# Mutations in a minibinder against inosine/xanthosine triphosphatase

The target is inosine/xanthosine triphosphatase from the Patescibacteria group.

Target sequence: MEKLIIALGTTYKQKIDFLKEVLNEIGVKAKIIPVKVESGVSSQPLISKETKQGSINRAKKALENIEDADCGIGIEIGYQKNNEGKYEMLCWTTIIDKKDIQISAKSHQFLLPVFHQDILKENKYLGDYVREYLKTSNDKIIQEIGIIIRDRKPFITNALHNALIRYLKKEEF

Starting binder sequence: GDDDDEDDMDLEDMLDYLKYVIEEYKDNDGYSEKTKDFLFDQAIEFAQRYIDSGEAELVIELFQ

All structures and binding effects here are model predictions, and experiments might show otherwise.

## Asp8Glu

Binder Asp8, in helix 1, only grazes target Tyr125. The binder bearing Asp8Glu is predicted to stick to the target about as well as the baseline, which is the starting design. The longer side chain lies near the like charge of target Asp128 and finds no favorable partner. The mutation is not kept.

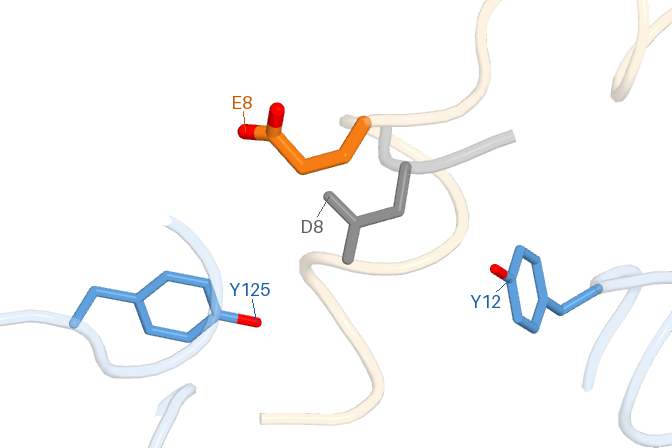
Asp8Glu with target Tyr12 and Tyr125; in close-ups the old side chain is gray, the new one orange and target residues blue. In every panel, a dashed line is a polar contact in that particular model; the text follows the consensus of the predictions, so the two can differ.

## Tyr17His

Binder Tyr17, in helix 2, rests against target Thr11 and Pro34. For the Tyr17His variant, the predicted strength of binding stays about level. Histidine leaves Pro34 but keeps Thr11 and hydrogen-bonds to its backbone, perhaps an even trade. The baseline stands.

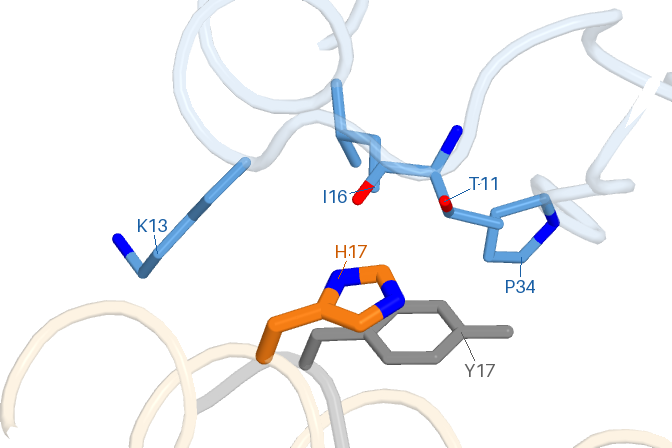
Tyr17His with target Thr11, Lys13, Ile16 and Pro34.

## Asp3Met

Asp3, in the binder's N-terminal loop, forms a salt bridge with target Arg58. The binder with Asp3Met is expected to bind about as avidly as the baseline. Methionine instead lies against target Gly127 and Arg152, and its backbone bonds to Tyr125. These contacts may offset the lost bridge, and the baseline is unchanged.

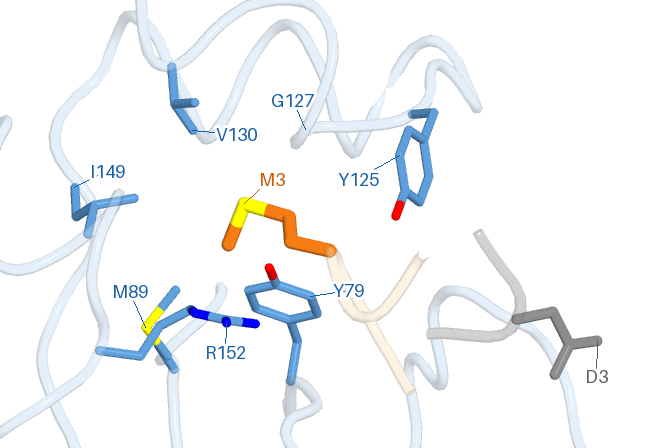
Asp3Met with target Tyr125, Gly127 and Arg152, the old binder overlaid on the new pose.

## Asp13Pro, Tyr31His and Lys34Phe

Binder Asp13, in helix 2, has no steady partner. The binder's loop residue Tyr31 lies against target Ile33 and Asp68, and its Lys34, in helix 3, meets target Glu67. Against the baseline, this variant is predicted to bind far more weakly. It cannot be placed reliably on the target and is discarded. Proline may disrupt helix 2, but no mutation is tested alone.

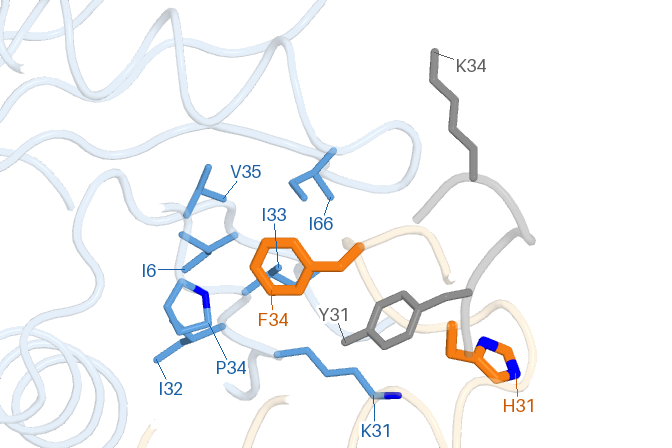
Tyr31His and Lys34Phe, overlaid on the earlier pose, with target Lys31, Ile33 and Ile66.

## Glu24Tyr, Tyr31Gln and Gln42Ser

Binder Glu24, in helix 2, brushes target Lys31, while binder Tyr31 covers target Ile33 and Asp68. Binder Gln42, in helix 3, hydrogen-bonds to the backbone of target Pro34 and Lys36. The binder bearing these mutations is predicted to stick less well than the baseline and is dropped. Its position on the target is uncertain, so contacts cannot explain the loss.

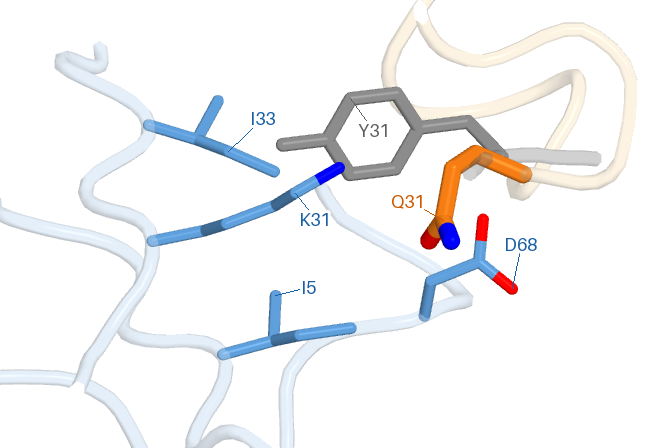
Tyr31Gln, overlaid on the earlier pose, with target Ile5, Lys31, Ile33 and Asp68.

## Asp2Thr, Glu6Asp and Glu24Asp

The binder's loop residue Asp2 pairs with target Lys15 and Arg152 but sits near the like charge of Glu76. Binder Glu6, in helix 1, pairs with target Lys36, and binder Glu24 skims target Lys31. For this variant, the computed strength of binding is essentially unchanged.

Thr2 hydrogen-bonds to target Arg152, Asp6 bonds to target Thr10 and Thr11, and Asp24 forms a salt bridge with target Lys31. The polar contacts seem to rearrange without net gain, and the baseline remains.

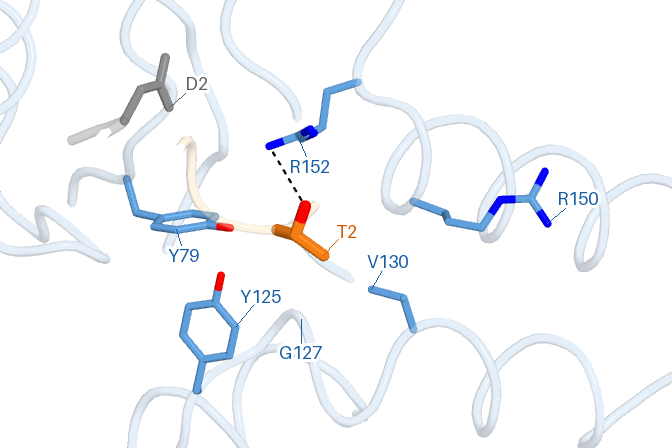
Asp2Thr with target Gly127, Val130 and Arg152, the old binder overlaid on the new pose.

## Phe38Tyr

Binder Phe38, in helix 3, packs against target Val35, Asn65 and Ile66. The binder with Phe38Tyr is expected to bind more avidly than the baseline, and it becomes the new baseline.

Tyrosine lies against target Ile33 and Ile66 and hydrogen-bonds to the backbone of Pro34. Binder Gln42 loses its backbone partners, while binder Tyr20 gains target Lys13 and Ile16. The added hydroxyl probably suits a site where nonpolar side chains border an accessible strand backbone.

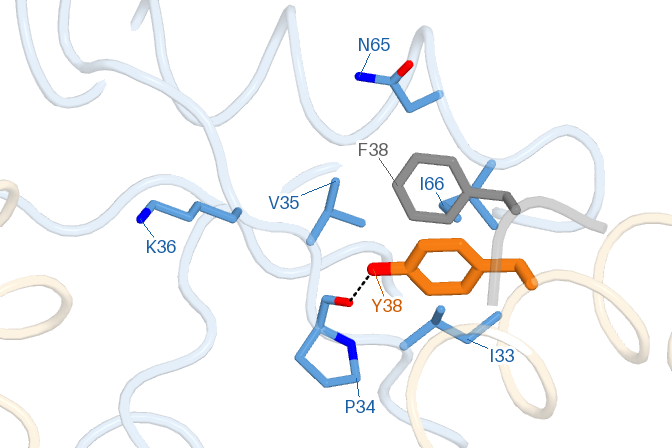
Phe38Tyr with target Ile33, Pro34, Val35, Asn65 and Ile66.

## Asp4Tyr

Binder Asp4, in helix 1, leans on target Tyr125. Compared with the baseline, the Asp4Tyr variant is predicted to bind more weakly. The ring adds contact with target Gly127 and Arg152, but binder Asp5 loses its salt bridge to target Lys15. Charge pairing may matter more here than extra packing, and Asp4 stays.

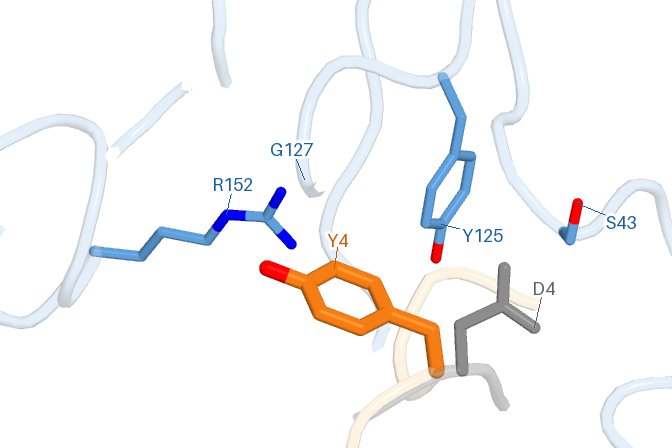
Asp4Tyr with target Tyr125, Gly127 and Arg152.

## Glu24Phe

In the current baseline, binder Glu24 forms a salt bridge with target Lys31. The binder bearing Glu24Phe is predicted to stick much less well than the baseline and is set aside.

The ring lies against target Lys31 and Ile33. Beyond the lost bridge, binder Tyr20 leaves target Lys13 and Ile16, and binder Asp27 loses its backbone bond to target Lys31. A bulky aromatic may unseat its neighbors, which would also fit the variant containing Glu24Tyr.

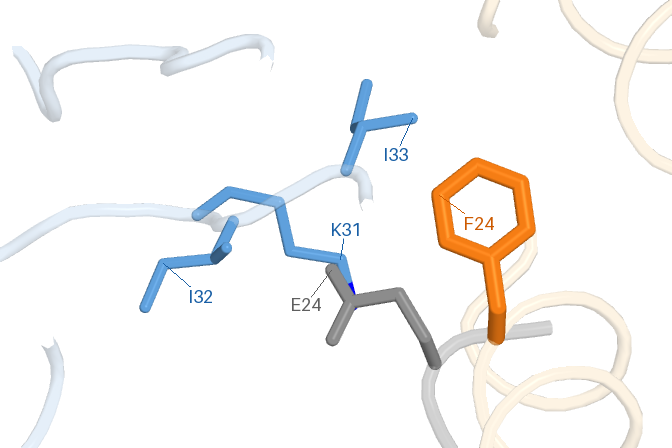
Glu24Phe with target Lys31, Ile32 and Ile33.

## Asp3Pro, Glu6Gln and Asp7Gln

Binder Asp3 engages target Ser39 and Arg58. In helix 1, binder Glu6 hydrogen-bonds to target Thr10 and Thr11, and binder Asp7 pairs with target Lys36. For this variant, the predicted strength of binding holds roughly steady.

Pro3 rests on target Tyr125, Gln6 touches only target Lys36, and Gln7 has no lasting partner. The contacts do not explain why so much polar bonding can go at little cost. The baseline is retained.

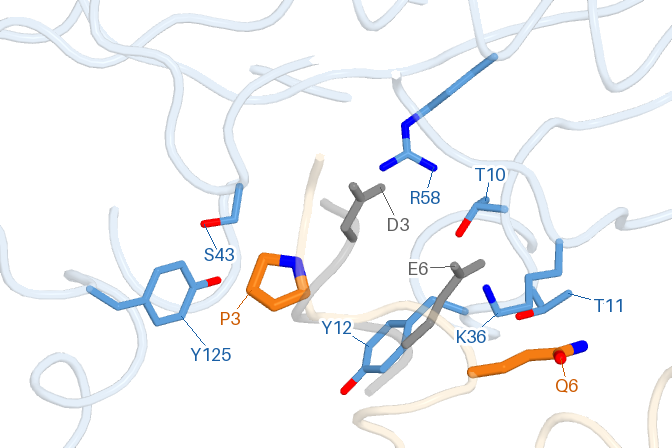
Glu6Gln and Asp3Pro with target Thr10, Thr11, Lys36, Arg58 and Tyr125.

## Asp5Glu, Met9Gln and Glu55Gln

Binder Asp5, in helix 1, pairs with target Lys15 and Arg152. Both it and the binder's loop residue Met9 lie against target Tyr12. Binder Glu55, in helix 4, makes no steady contact. The binder with these mutations is expected to bind more avidly than the baseline, and all three are carried forward.

Glu5 preserves the aspartate's contacts, and Gln55 remains unengaged. Gln9 stays on target Tyr12 and adds hydrogen bonds to the backbone of Thr11 and Lys13, which methionine's side chain cannot make. This is a plausible source of the gain, although no variant isolates it.

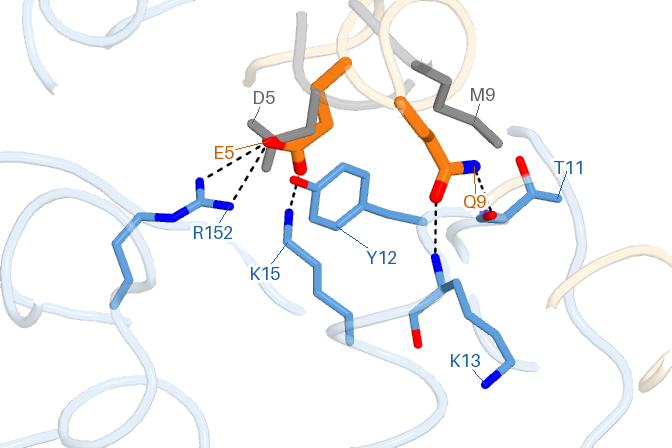
Asp5Glu and Met9Gln with target Thr11, Tyr12, Lys13, Lys15 and Arg152.

## Gly1Ser, Tyr17Phe and Tyr31Leu

The backbone of binder Gly1 hydrogen-bonds to target Ser39, Ser42 and Glu76. Binder Tyr17 now touches target Thr11, Lys13, Ile16 and Pro34, and binder Tyr31 touches target Ile5, Lys31, Ile33 and Asp68. Relative to the baseline, this variant is predicted to bind far more weakly. No dependable pose emerges, leaving the cause open, and the mutations are dropped.

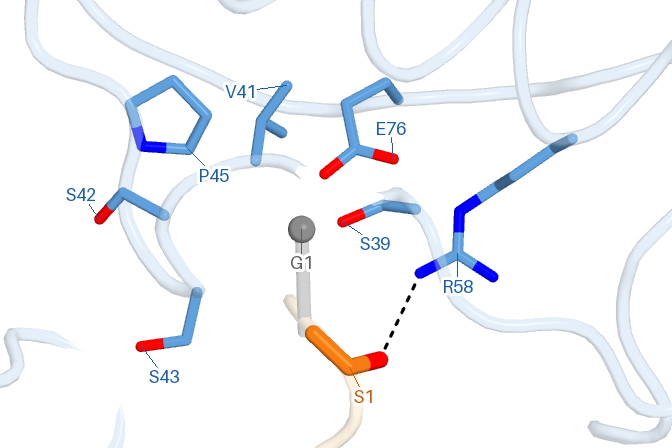
Gly1Ser with target Ser39, Ser42, Ser43, Arg58 and Glu76.

## Ile22Val

Binder Ile22, in helix 2, has no steady contact with the target. The binder bearing Ile22Val is predicted to stick about as well as the baseline. Valine is equally uninvolved, so trimming a methyl group here probably matters little. Ile22 stays.

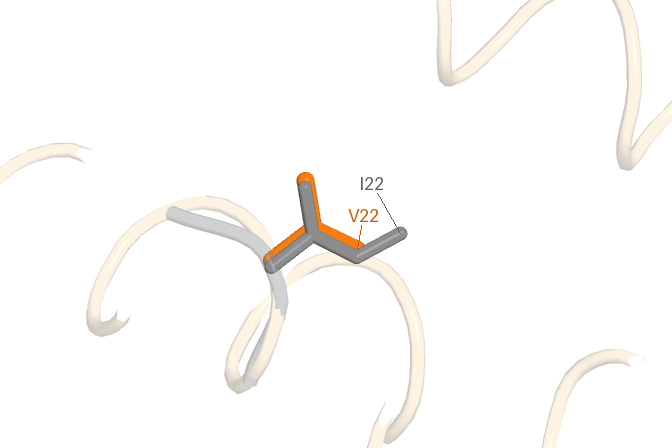
Ile22Val, with no target residue close enough to be drawn.

## Gly1Ser, Asp16Glu and Tyr31Leu

Binder Gly1 bonds to target Ser39, Ser42 and Glu76, and binder Asp16, in helix 2, rests on target Lys13. Binder Tyr31 spans target Ile5, Lys31, Ile33 and Asp68. For this variant, the predicted strength of binding falls sharply, and the baseline stands.

Ser1 adds bonds to target Ser43 and Arg58, and Glu16 stays on target Lys13. Leu31 keeps only target Lys31 and Asp68, while binder Tyr38 loses target Ile33 and Pro34. The extra terminal bonds do not bring a predicted gain, but Gly1Ser and Tyr31Leu again occur together and cannot be told apart.

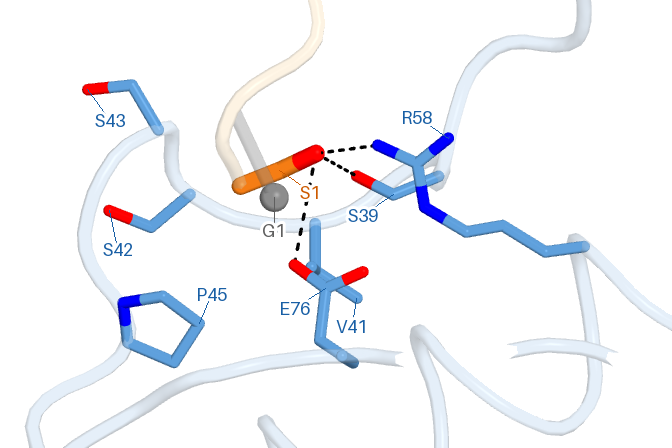
Gly1Ser with target Ser39, Ser42, Ser43, Arg58 and Glu76.

## Gly1Thr, Asp3Gln and Gln9Trp

Binder Gly1 is held by target Ser39, Ser42 and Glu76, binder Asp3 by target Ser39 and Arg58, and binder Gln9 by target Thr11, Tyr12 and Lys13. The binder with these mutations is expected to bind much less avidly than the baseline and is not kept.

Thr1 moves to target Arg152, and Gln3 only grazes target Lys15. Trp9 covers the same target residues as glutamine without the backbone bonds. Since other replacements of Asp3 are tolerated, positions 1 and 9 are the likelier causes.

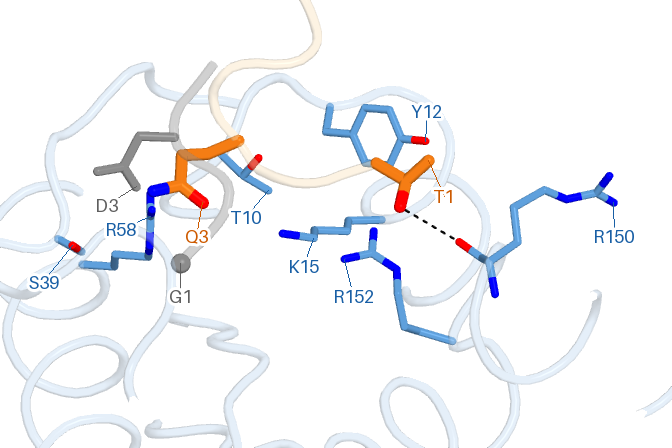
Gly1Thr and Asp3Gln with target Lys15, Ser39, Arg58 and Arg152, the old binder overlaid on the new pose.

## Tyr38Asn

Binder Tyr38 lies against target Ile33 and Ile66 and bonds to the backbone of Pro34. Set against the baseline, the Tyr38Asn variant is predicted to bind more weakly. Asparagine retains only Ile66. It is polar but apparently too short to cover the patch and reach the strand, so Tyr38 stays.

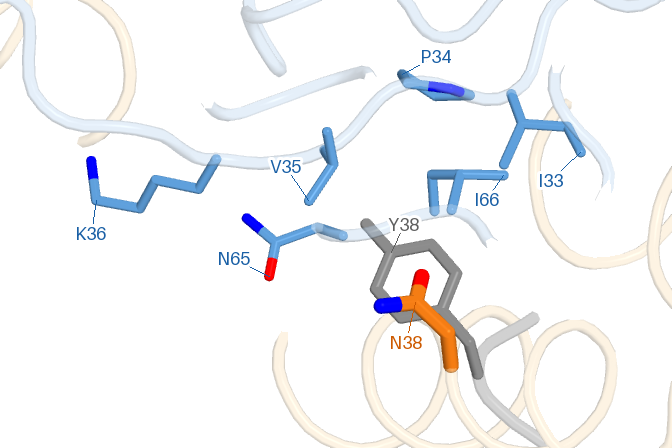
Tyr38Asn with target Ile33, Pro34 and Ile66.

## Glu24Leu, Asn28Ser and Tyr31Leu

Binder Glu24 pairs with target Lys31, the binder's loop residue Asn28 has no steady partner, and binder Tyr31 touches target Ile5, Lys31, Ile33 and Asp68. The binder bearing these mutations is predicted to stick better than the baseline, and all three are kept.

Both leucines lie against target Lys31, perhaps along its nonpolar stem, and Leu31 also meets target Asp68. Ser28 stays free, and binder Tyr38 gains target Val35. No single mutation can be credited, but the Glu24 salt bridge is dispensable here. The tolerance of Leu31 also casts suspicion on Gly1Ser in the earlier variants that share it.

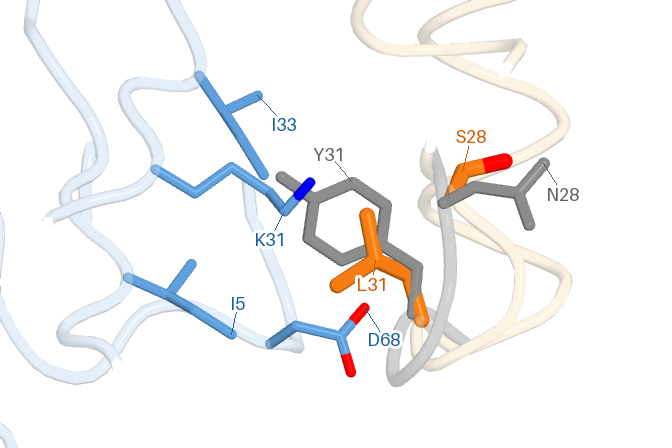
Tyr31Leu and Asn28Ser with target Ile5, Lys31, Ile33 and Asp68.

## Final design and target preferences

The best design carries Asp5Glu, Met9Gln, Glu24Leu, Asn28Ser, Tyr31Leu, Phe38Tyr and Glu55Gln. It is predicted to bind far better than the starting design, with a confidently modelled interface.

Final binder sequence: GDDDEEDDQDLEDMLDYLKYVIELYKDSDGLSEKTKDYLFDQAIEFAQRYIDSGQAELVIELFQ

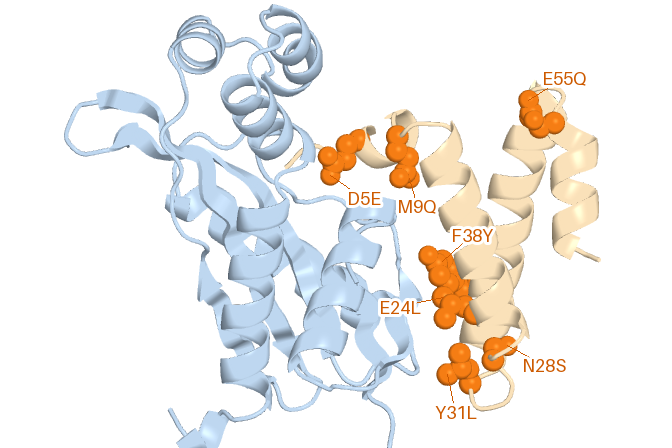
The final complex, with the target pale blue, the binder pale orange and side chains that differ from the start as orange spheres.

The predictions favor a binder that combines packing with hydrogen bonds to the target's backbone. Tyrosine at binder position 38 is the clearest case, covering target Ile33, Val35 and Ile66 while bonding to Pro34. Binder Tyr20 does likewise at target Ile32, and Gln9 along target Thr11 to Lys13. Binder Tyr17 covers target Thr11 and Pro34, though histidine is tolerated. The favored combination places leucines at binder positions 24 and 31 around target Lys31, with binder Ser32 and Thr35 bonding to target Asp68.

At the binder's N-terminus, the predictions favor glycine at position 1 and an acid at position 5 facing target Lys15 and Arg152, while positions 2, 3, 6, 7 and 8 tolerate the changes tried. They disfavor tyrosine at position 4, aromatic rings at 24 and a short polar side chain at 38. Serine or threonine at position 1 also looks best avoided, although each appears only alongside other mutations.